Designing a minibinder against serine/threonine-protein kinase 25

The target is serine/threonine-protein kinase 25 from Myxobolidae, an enzyme of the family that transfers phosphate from ATP to serine and threonine side chains. The sequence used here may be only one domain of it.

Target sequence: MGPIAETCCQTLIRDCLRGLNYLHMNMKIHRDIKCANILLSDIGDVKLADFGVAGHLTATCNKRSTFVGTPYWMAPEVIKEEEYGTNVDIWSLGISAIEMVDTEPPHYDKHPMQSLLLIAKNNPPAPKNTKISDAFKEFIALCLTKDPAEVFHA

The site combines two loops with parts of several helices. One loop carries Arg64, Ser65, Thr66 and Phe67, and the other runs from Tyr108 to His111. Between and beside them lie greasy residues (Pro71, Val78, Ile79, Pro112, Met113, Leu116 and Leu117) and charged ones (Lys80, Glu81 and Lys121). A binder therefore meets a hydrophobic surface with polar and charged edges.

The binder is a helical minibinder of 75 residues.

Starting binder sequence: MPFKYLKFKSPEERKEAGDEAYRKLKNGNVSDEEAVYLSYEMAQATDDEEDREYYLKLAAKYARRWIKKELKKDQ

The predicted pose of the binder on its target:
């Protein structure tokens, strides 16, 4: 799939943020946000179709390890085994936004497991696409900060 | 550009890749980094969900060791 137009990206991101807000208010973390899962619902309301790996902030069993799910979209704190919360989904949304406009996530030319080291070691990536607005670039940068406070809540 | 070995051309090629990865890992003379790649390849080579989960957990184990070592080199 080629690059997605910025206005289309904004719509998809807003719908995804509504879905994430619902999960996060219910003490759930998705842990596998990526374009493939976002685009499964682009015909209607965004649905987080791949809920196969879910963590609860206060409860119970996790069916899968999120560490080796989808490497390219993983937040650094997940990789480093640091304490993490709902903000890891915001990181993955930022990577998905890059994926929307660059057609692939950062480090996609590398082995999926090598990308884990690069994510943990490097500064947050930026989109390569030069045709997107400064506002959209700034949104992505905010998603990819250690404290991505109050980024586009519905 | 996606990483090439994630794209198997046939079931036979897929099985052979998994079998070779298993043999290399069982040889035991591989680095933590290589063990990560081999474990991940075994996970990608199987249709069995329980085996895939096991190999992904194994890959995660080796990845944690490898990344910790690499991050220490920067300090």
């Amino acid at each position: 799939m080629g690059p997605i137009a910025e206005t289309c990206c904004q719509t998809l991101i807003r719908d995804c943020l509504r879905g994430l807000n619902y999960l996060h208010m219910n003490m759930k973390i998705h842990r596998d946000i990526k374009c493939a899962n976002i685009l499964l619902s682009d015909i209607g309301d965004v649905k987080l179709a791949d809920f196969g790996v879910a963590g609860h902030l206060t409860a119970t069993c996790n069916k899968r390890s999120t560490f080796v799910g989808t490497p390219y979209w993983m937040a650094p704190e997940v990789i480093k085994e640091e304490e993490y919360g709902t903000n890891v989904d915001i990181w993955s949304l930022g990577i998905s936004a890059i994926e929307m406009v660059d057609t692939e996530p950062p480090h996609y030319d590398k082995h999926p497991m090598q990308s884990l080291l690069l994510i943990a070691k490097n500064n947050p990536p930026a989109p390569k696409n030069t045709k997107i607005s400064d506002a959209f670039k700034e949104f992505i940068a905010l998603c990819l900060t250690k404290d991505p406070a109050e980024v586009f809540h519905a | 550009m996606p990483f090439k070995y994630l794209k198997f051309k046939s079931p036979e090629e897929r099985k052979e890749a998994g079998d070779e990865a298993y043999r290399k890992l069982k040889n035991g003379n591989v680095s933590d980094e290589e063990a990560v790649y081999l474990s991940y390849e075994m996970a990608q080579a199987t249709d069995d969900e329980e085996d895939r989960e096991y190999y992904l957990k194994l890959a995660a184990k080796y990845a944690r060791r490898w990344i910790k070592k690499e991050l220490k080199k920067d300090q």

In its modelled complex, three parts of the binder touch the target. The N-terminal stretch lies near target Tyr108, Asp109 and Pro112. Helix 3 places Val36, Tyr37 and Tyr40 around target His111, Pro112 and Met113. Helix 4 runs along the rest of the site: Ala60 and Arg64 meet target Phe67, Arg64 also pairs with target Glu81, Trp66 and Ile67 cover the leucines, and Leu71 and Asp74 reach the lysines. Both chains have an Arg64, so the text always says which is meant.

The structures and the effects on binding described below are all computed; none has been measured in a laboratory. Each step changes the current lead, meaning the best design so far, and is compared with it.

Step 1. The mutations are M1P + A59V, one at the binder's first residue and one in helix 4. The pair is predicted to bind more tightly than the starting design, and it becomes the current lead. Met1 had made a backbone-to-backbone hydrogen bond with target Asp109; Pro1 loses it and only grazes target Tyr108. Ala59 had no steady contact, whereas Val59 rests against target Phe67 and Met113. The larger hydrophobic side chain probably suits those two greasy neighbors, but the mutations were made together, so the gain cannot be assigned to either.

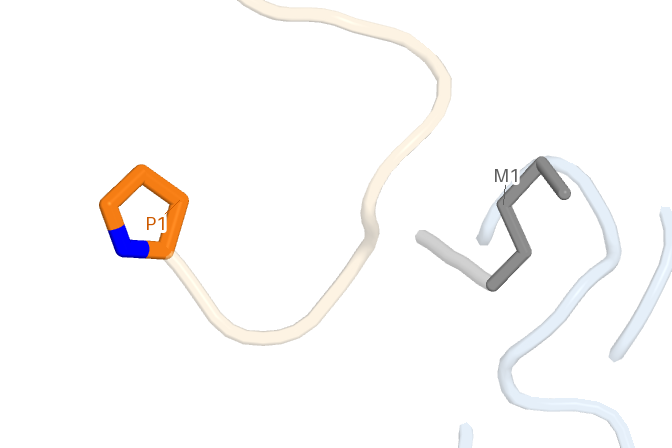
M1P at the start of the binder, with the old side chain in gray and the new one in orange on the new pose; target residues would be blue, but none is close enough to be drawn. In every panel, a dashed line is a polar contact in that particular model; some don't hold up in repeat predictions, and the text doesn't count them.

Step 2. The mutation is A60E, in helix 4 where the binder faces the target's Ser65–Phe67 loop. This is a better predicted binder, and Glu60 is carried forward. Ala60 had only touched target Phe67. Glu60 keeps that contact and adds hydrogen bonds to Thr66, both to its side chain and to its backbone. Nearby, the binder's Arg64 gains a hydrogen bond to the backbone of target Val78. With a single mutation the improvement belongs to Glu60, and the likely reason is that a polar, charged side chain can bond to a polar loop where alanine cannot.

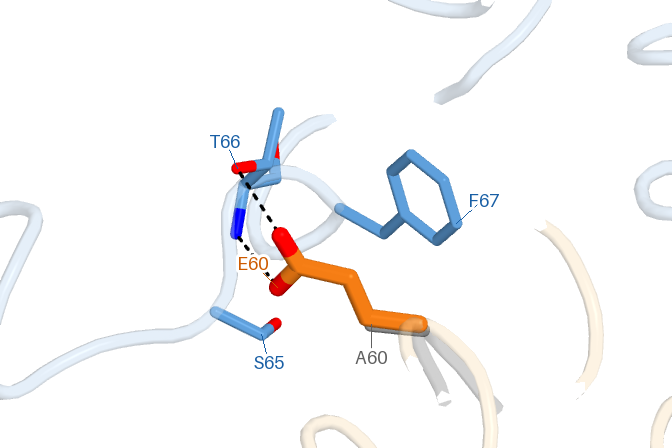
A60E beside target residues Ser65, Thr66 and Phe67.

Step 3. The mutations are E49D + E70L, both in helix 4. Together they are predicted to weaken binding severely, so the current lead stays. Glu49 had only a marginal contact with target Arg64, and Asp49 has none that lasts. Leu70 still lies against target Leu117, as Glu70 did, and the binder's Phe3 even gains a contact with target Pro112. These contacts do not explain so large a loss, and the pair does not show which mutation is responsible.

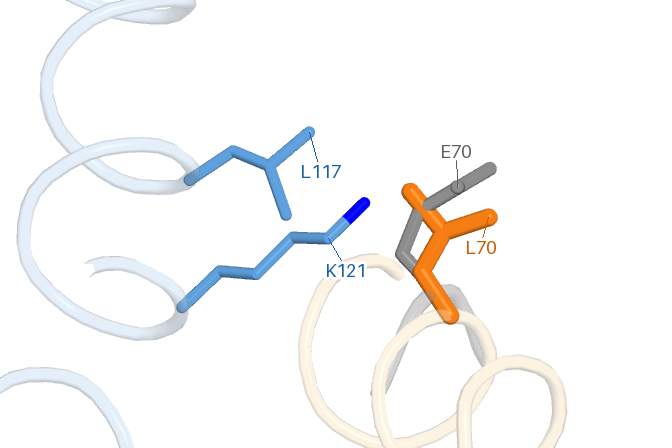
E70L beside target residues Leu117 and Lys121.

Step 4. The mutation is V36E, in helix 3 opposite target Met113. The variant is a far poorer predicted binder and is set aside. Val36 had rested on Met113; with Glu36 the model no longer settles on a confident placement, so no new contacts can be read. The probable reason is that a negative charge is a poor partner for a hydrophobic methionine.

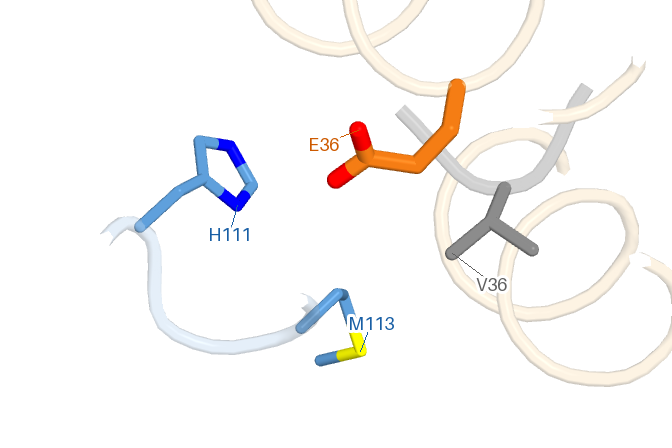
V36E beside target residues His111 and Met113.

Step 5. The mutations are K4L + V36A, in helix 1 and again at the helix 3 position facing Met113. This pair is predicted to strengthen binding, and it becomes the current lead. Residue 4 has no steady contact before or after. Ala36 touches Met113 only lightly, less than Val36 did. Other residues shift: Tyr40 gains target Pro71 but gives up His111, the binder's Arg64 gains Phe67, Trp66 gains Met113, and Ala63 loses Phe67. A smaller side chain at 36 may let its neighbors sit closer, though K4L could equally have contributed.

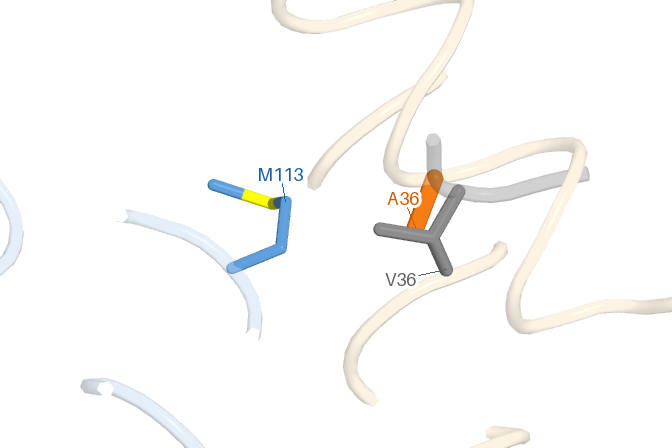
V36A beside target residue Met113.

Step 6. The mutations are Y40V + L56S + E60Q, one in helix 3 and two in helix 4. Binding is predicted to weaken greatly, and the current lead is unchanged. Val40 keeps Met113 and touches His111, but loses target Pro71 and Pro112. The backbone hydrogen bond from residue 56 to target Ser65 disappears. Gln60 still touches Phe67 but makes none of Glu60's hydrogen bonds to Ser65 and Thr66. Nearby, Glu53 and Lys57 also lose their contacts with Ser65, while a few new contacts form with target Val68 and Tyr108. Much of the polar contact with the loop is gone, which probably matters, but the three mutations cannot be separated.

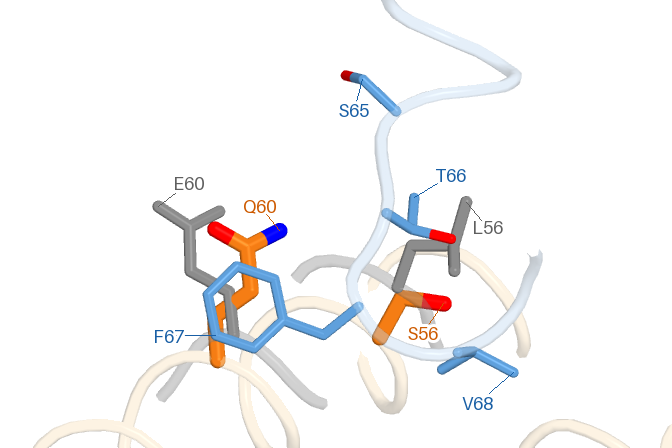
E60Q and L56S beside target residues Ser65, Thr66, Phe67 and Val68.

Step 7. The mutations are E41I + I67Y, in helices 3 and 4. The result is a much poorer predicted binder, and it is not kept. Glu41 had made a hydrogen bond to target His111, and Ile67 had sat among target Ile79, Leu116 and Leu117. Neither replacement has a confident placement in the model. Isoleucine cannot replace a side-chain hydrogen bond, and tyrosine may be too large and polar for a spot lined by aliphatic residues; either could contribute.

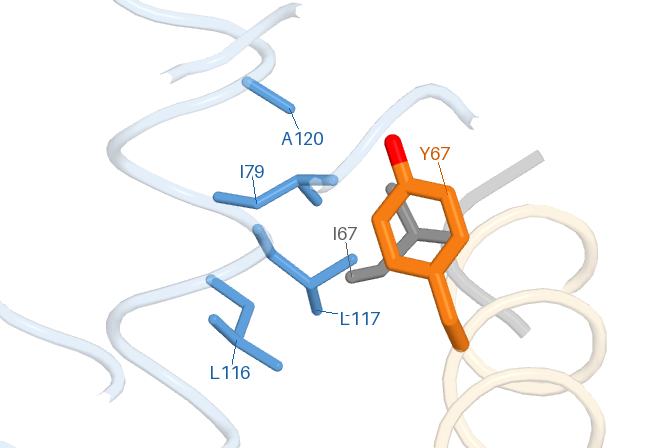
I67Y beside target residues Ile79, Leu116, Leu117 and Ala120.

Step 8. The mutations are A36T + R64L + I67N. This triple change is predicted to bind far more weakly, so the current lead remains. The binder's Arg64 had been its busiest residue, with a salt bridge to target Glu81, hydrogen bonds to Thr66 and to the backbone of Val78 and Ile79, and contact with Phe67. Ile67 had filled its aliphatic spot, while Ala36 did little. None of the three new residues is confidently placed. Leucine cannot supply arginine's charge, and asparagine is a polar stand-in for isoleucine, so both are plausible causes, but the test does not divide the blame.

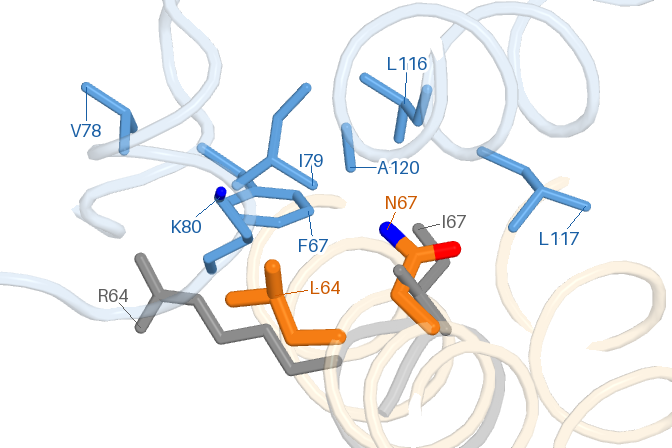
R64L and I67N, laid onto the earlier design's pose, beside target residues Phe67, Val78, Ile79, Lys80, Leu116, Leu117 and Ala120.

Step 9. The mutations are L6Y + Y54E + K57R, in helix 1 and the first part of helix 4. Together they give a better predicted binder, which becomes the current lead. Leu6 had no steady contact; Tyr6 hydrogen-bonds to target His111 and lies against it and Pro112. Residue 54 touches nothing in either version. Arg57 only brushes Ser65, whereas Lys57 had also bonded to the backbone of target Lys63, and Glu53 and Glu60 each lose a hydrogen bond to the loop's backbone. The new contacts point to Tyr6 as the likely source of the gain, since it offers both an aromatic ring and a polar group, but no variant isolates it.

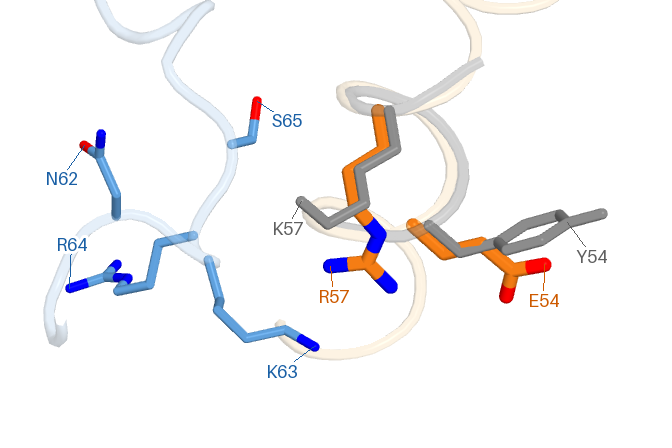
K57R and Y54E beside target residues Asn62, Lys63, Arg64 and Ser65.

Step 10. The mutation is Y40E, in helix 3. Alone, it is predicted to weaken binding by a large margin, and the current lead stands. Tyr40 had covered target Pro71, Pro112 and Met113. Glu40 loses all three and makes a hydrogen bond to His111 instead. Some contacts appear elsewhere, including one from Glu33 to Gln114, but Glu60 loses its hydrogen bonds to Ser65 and Thr66. The likely reason is that a charged side chain cannot replace a large aromatic one on a greasy surface.

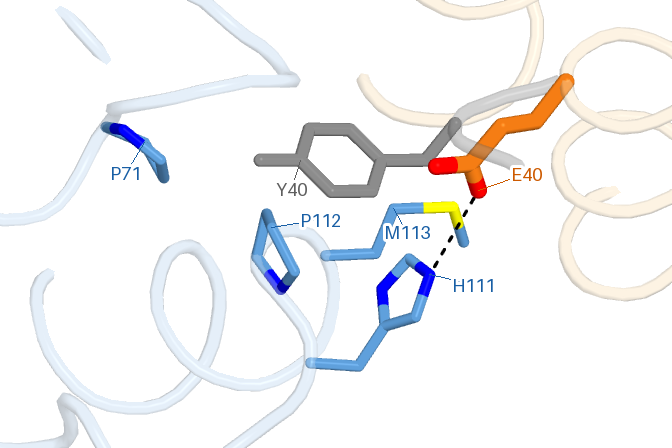
Y40E beside target residues Pro71, His111, Pro112 and Met113.

Step 11. The mutations are E60D + E70V, both in helix 4. The pair is a poorer predicted binder, though not drastically so, and is dropped. Asp60 still touches Phe67 but loses the hydrogen bonds to Ser65 and Thr66, and the binder's Arg64 loses its own bond to Thr66. Val70 keeps the contact with Leu117. Aspartate has the same charge as glutamate but is shorter, so it may not reach the loop; a contribution from E70V cannot be excluded.

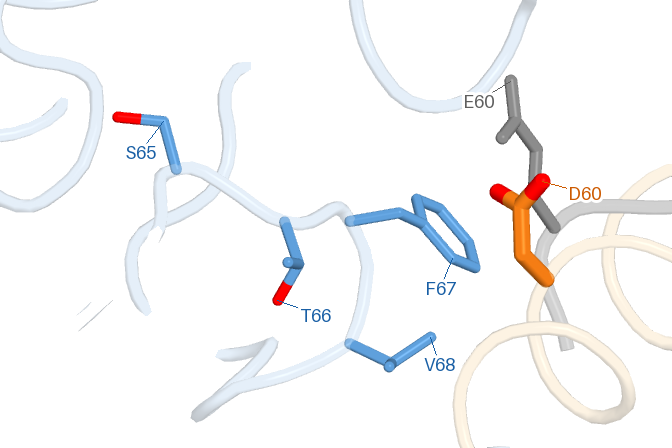
E60D beside target residues Ser65, Thr66, Phe67 and Val68.

Step 12. The mutations are E53M + E60R. This pair is predicted to bind more weakly, and the current lead is retained. Glu53 had only a slight contact with target Arg64, and Met53 has none that is steady. Arg60 touches Phe67 but makes no hydrogen bond to Ser65 or Thr66. The binder's Arg64 gains a salt bridge with Glu81 yet loses Thr66, Phe67 and the backbone of Val78. Placing a second positive charge near the binder's Arg64 may disturb it, though E53M changes at the same time.

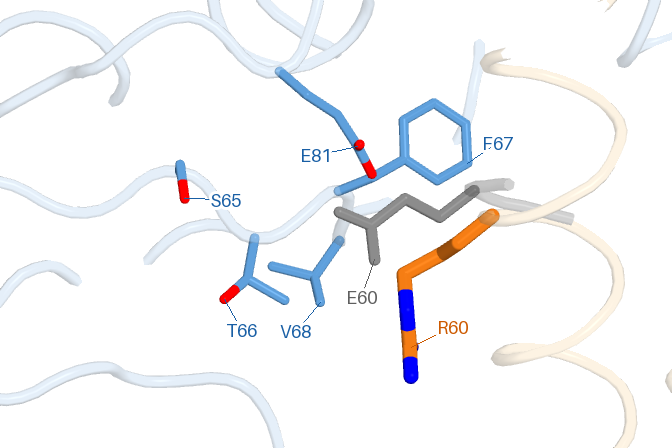
E60R beside target residues Ser65, Thr66, Phe67, Val68 and Glu81.

Step 13. The mutations are Y37M + R64K + E70F. The combination is predicted to bind much more weakly and goes no further. Met37 keeps His111 and Met113 and adds Gln114, and Phe70 keeps Leu117 and adds Lys121. Lys64 pairs with Glu81, but the contacts with Thr66, Phe67 and the backbone of Val78 and Ile79 are gone. Lysine keeps the positive charge but has fewer groups able to hydrogen-bond than arginine, which fits the losses at 64; the share of each mutation stays unknown.

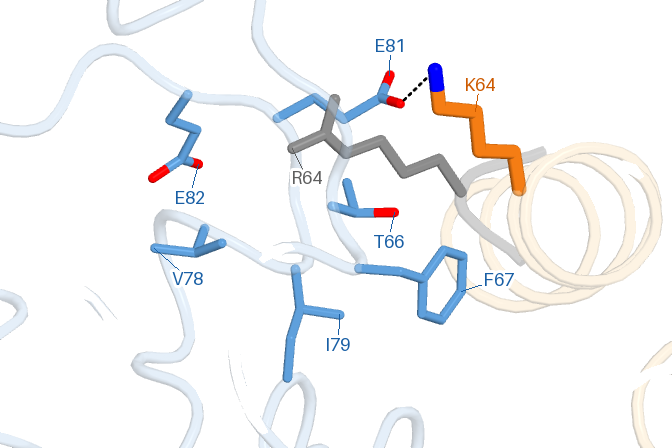
R64K beside target residues Thr66, Phe67, Val78, Ile79, Glu81 and Glu82.

Step 14. The mutation is Y5K, in helix 1. Predicted binding is essentially unchanged, so the current lead is kept. Tyr5 had rested on target Lys110 and His111, while Lys5 has no steady contact. Phe3 gains a contact with His111, which may offset part of the loss. Tyr5 seems to contribute little here.

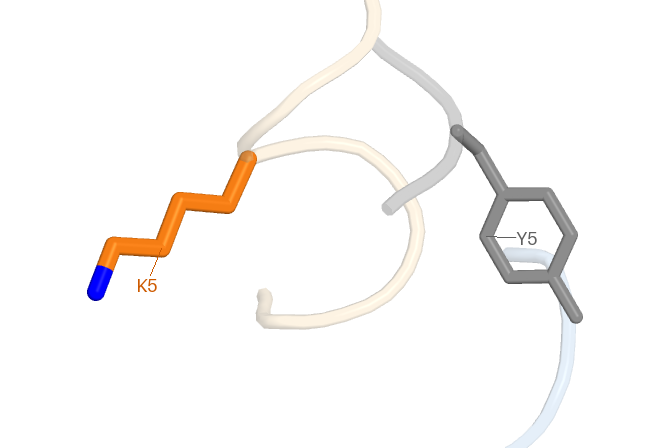
Y5K, with the earlier binder laid onto the new pose; no target residue is close enough to be drawn.

Step 15. The mutations are Y5F + R57T + A63P. This variant is a far poorer predicted binder, and the current lead stays in place. Phe5 loses Lys110 and His111, and Thr57 loses a faint contact with Ser65. Pro63 actually gains contact with Phe67 and Met113, but Glu60 loses its bond to Thr66, and Pro2 and Val59 lose contacts too. Proline fits poorly inside a helix, so A63P is a reasonable suspect, but it was not tested alone.

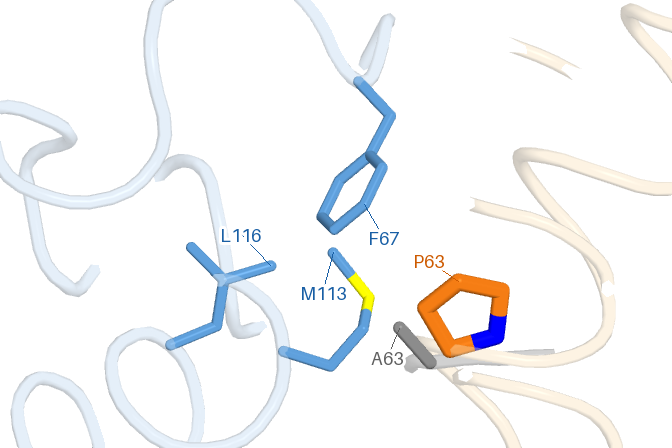
A63P beside target residues Phe67, Met113 and Leu116.

Step 16. The mutations are E60R + R64N, which alter two polar positions of helix 4 at once. The double mutant is predicted to weaken binding, and it is not adopted. Arg60 keeps only Phe67, and Asn64 keeps only Glu81, so the hydrogen bonds to Ser65, Thr66 and the backbone of Val78 and Ile79 all vanish. Asparagine is shorter than arginine and uncharged, which fits the losses at 64, but the two effects cannot be told apart.

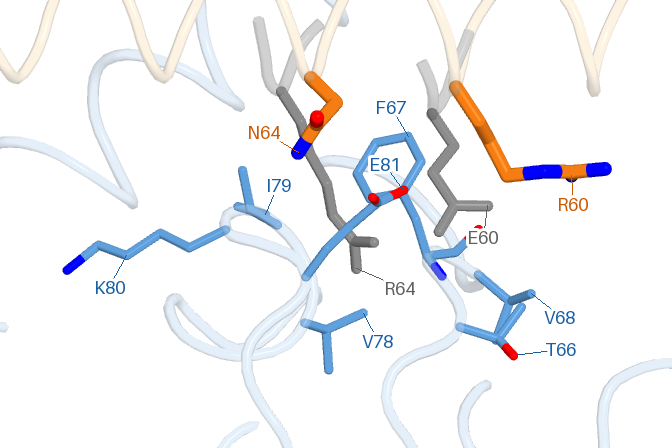
R64N and E60R beside target residues Thr66, Phe67, Val68, Val78, Ile79, Lys80 and Glu81.

The best design overall is therefore the lead set in step 9. It differs from the start by M1P + K4L + L6Y + V36A + Y54E + K57R + A59V + A60E, and it is predicted to bind far more tightly than the starting design.

Final binder sequence: PPFLYYKFKSPEERKEAGDEAYRKLKNGNVSDEEAAYLSYEMAQATDDEEDREEYLRLVEKYARRWIKKELKKDQ

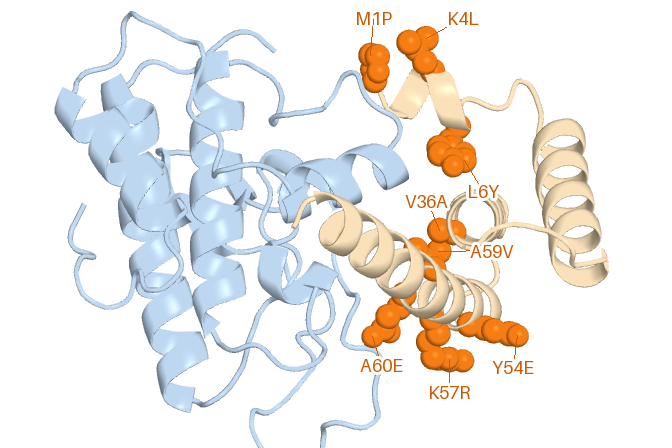
The whole final complex, with the target in pale blue, the binder in pale orange, and the side chains that differ from the start shown as orange spheres.

What this target wants from a binder

The predictions favor a binder whose helix 4 supplies both polar and greasy contacts. At position 60 they favor glutamate, which bonds to target Ser65 and Thr66. It improved on alanine by itself, and every variant with glutamine, aspartate or arginine there fared worse, though always with other mutations present. At position 64 they favor arginine, which links Thr66, Phe67, Glu81 and the backbone of Val78 and Ile79; leucine, lysine and asparagine all appeared in weaker variants, again in combination. At 67, an aliphatic side chain suits target Ile79, Leu116 and Leu117, and the variants with tyrosine or asparagine did badly, also in combination.

On helix 3, position 40 calls for a large aromatic residue against target Pro71, Pro112 and Met113. Glutamate there was harmful on its own. Position 36, facing Met113, should not carry a negative charge; small alanine is acceptable in the final design, but its own effect was never isolated. In helix 1, Tyr6 is a promising partner for His111 and Pro112, while position 5 looks tolerant, since lysine there changed little.

Some questions stay open. Replacing Glu70 with leucine, valine or phenylalanine never accompanied an improvement, even though contact with Leu117 survived each time, and the contacts do not say why. Proline at 63 is best avoided until it is tested alone. Overall, the predictions favor keeping charged side chains where they can bond to the Ser65–Phe67 loop and Glu81, and keeping them away from the greasy surface around Met113.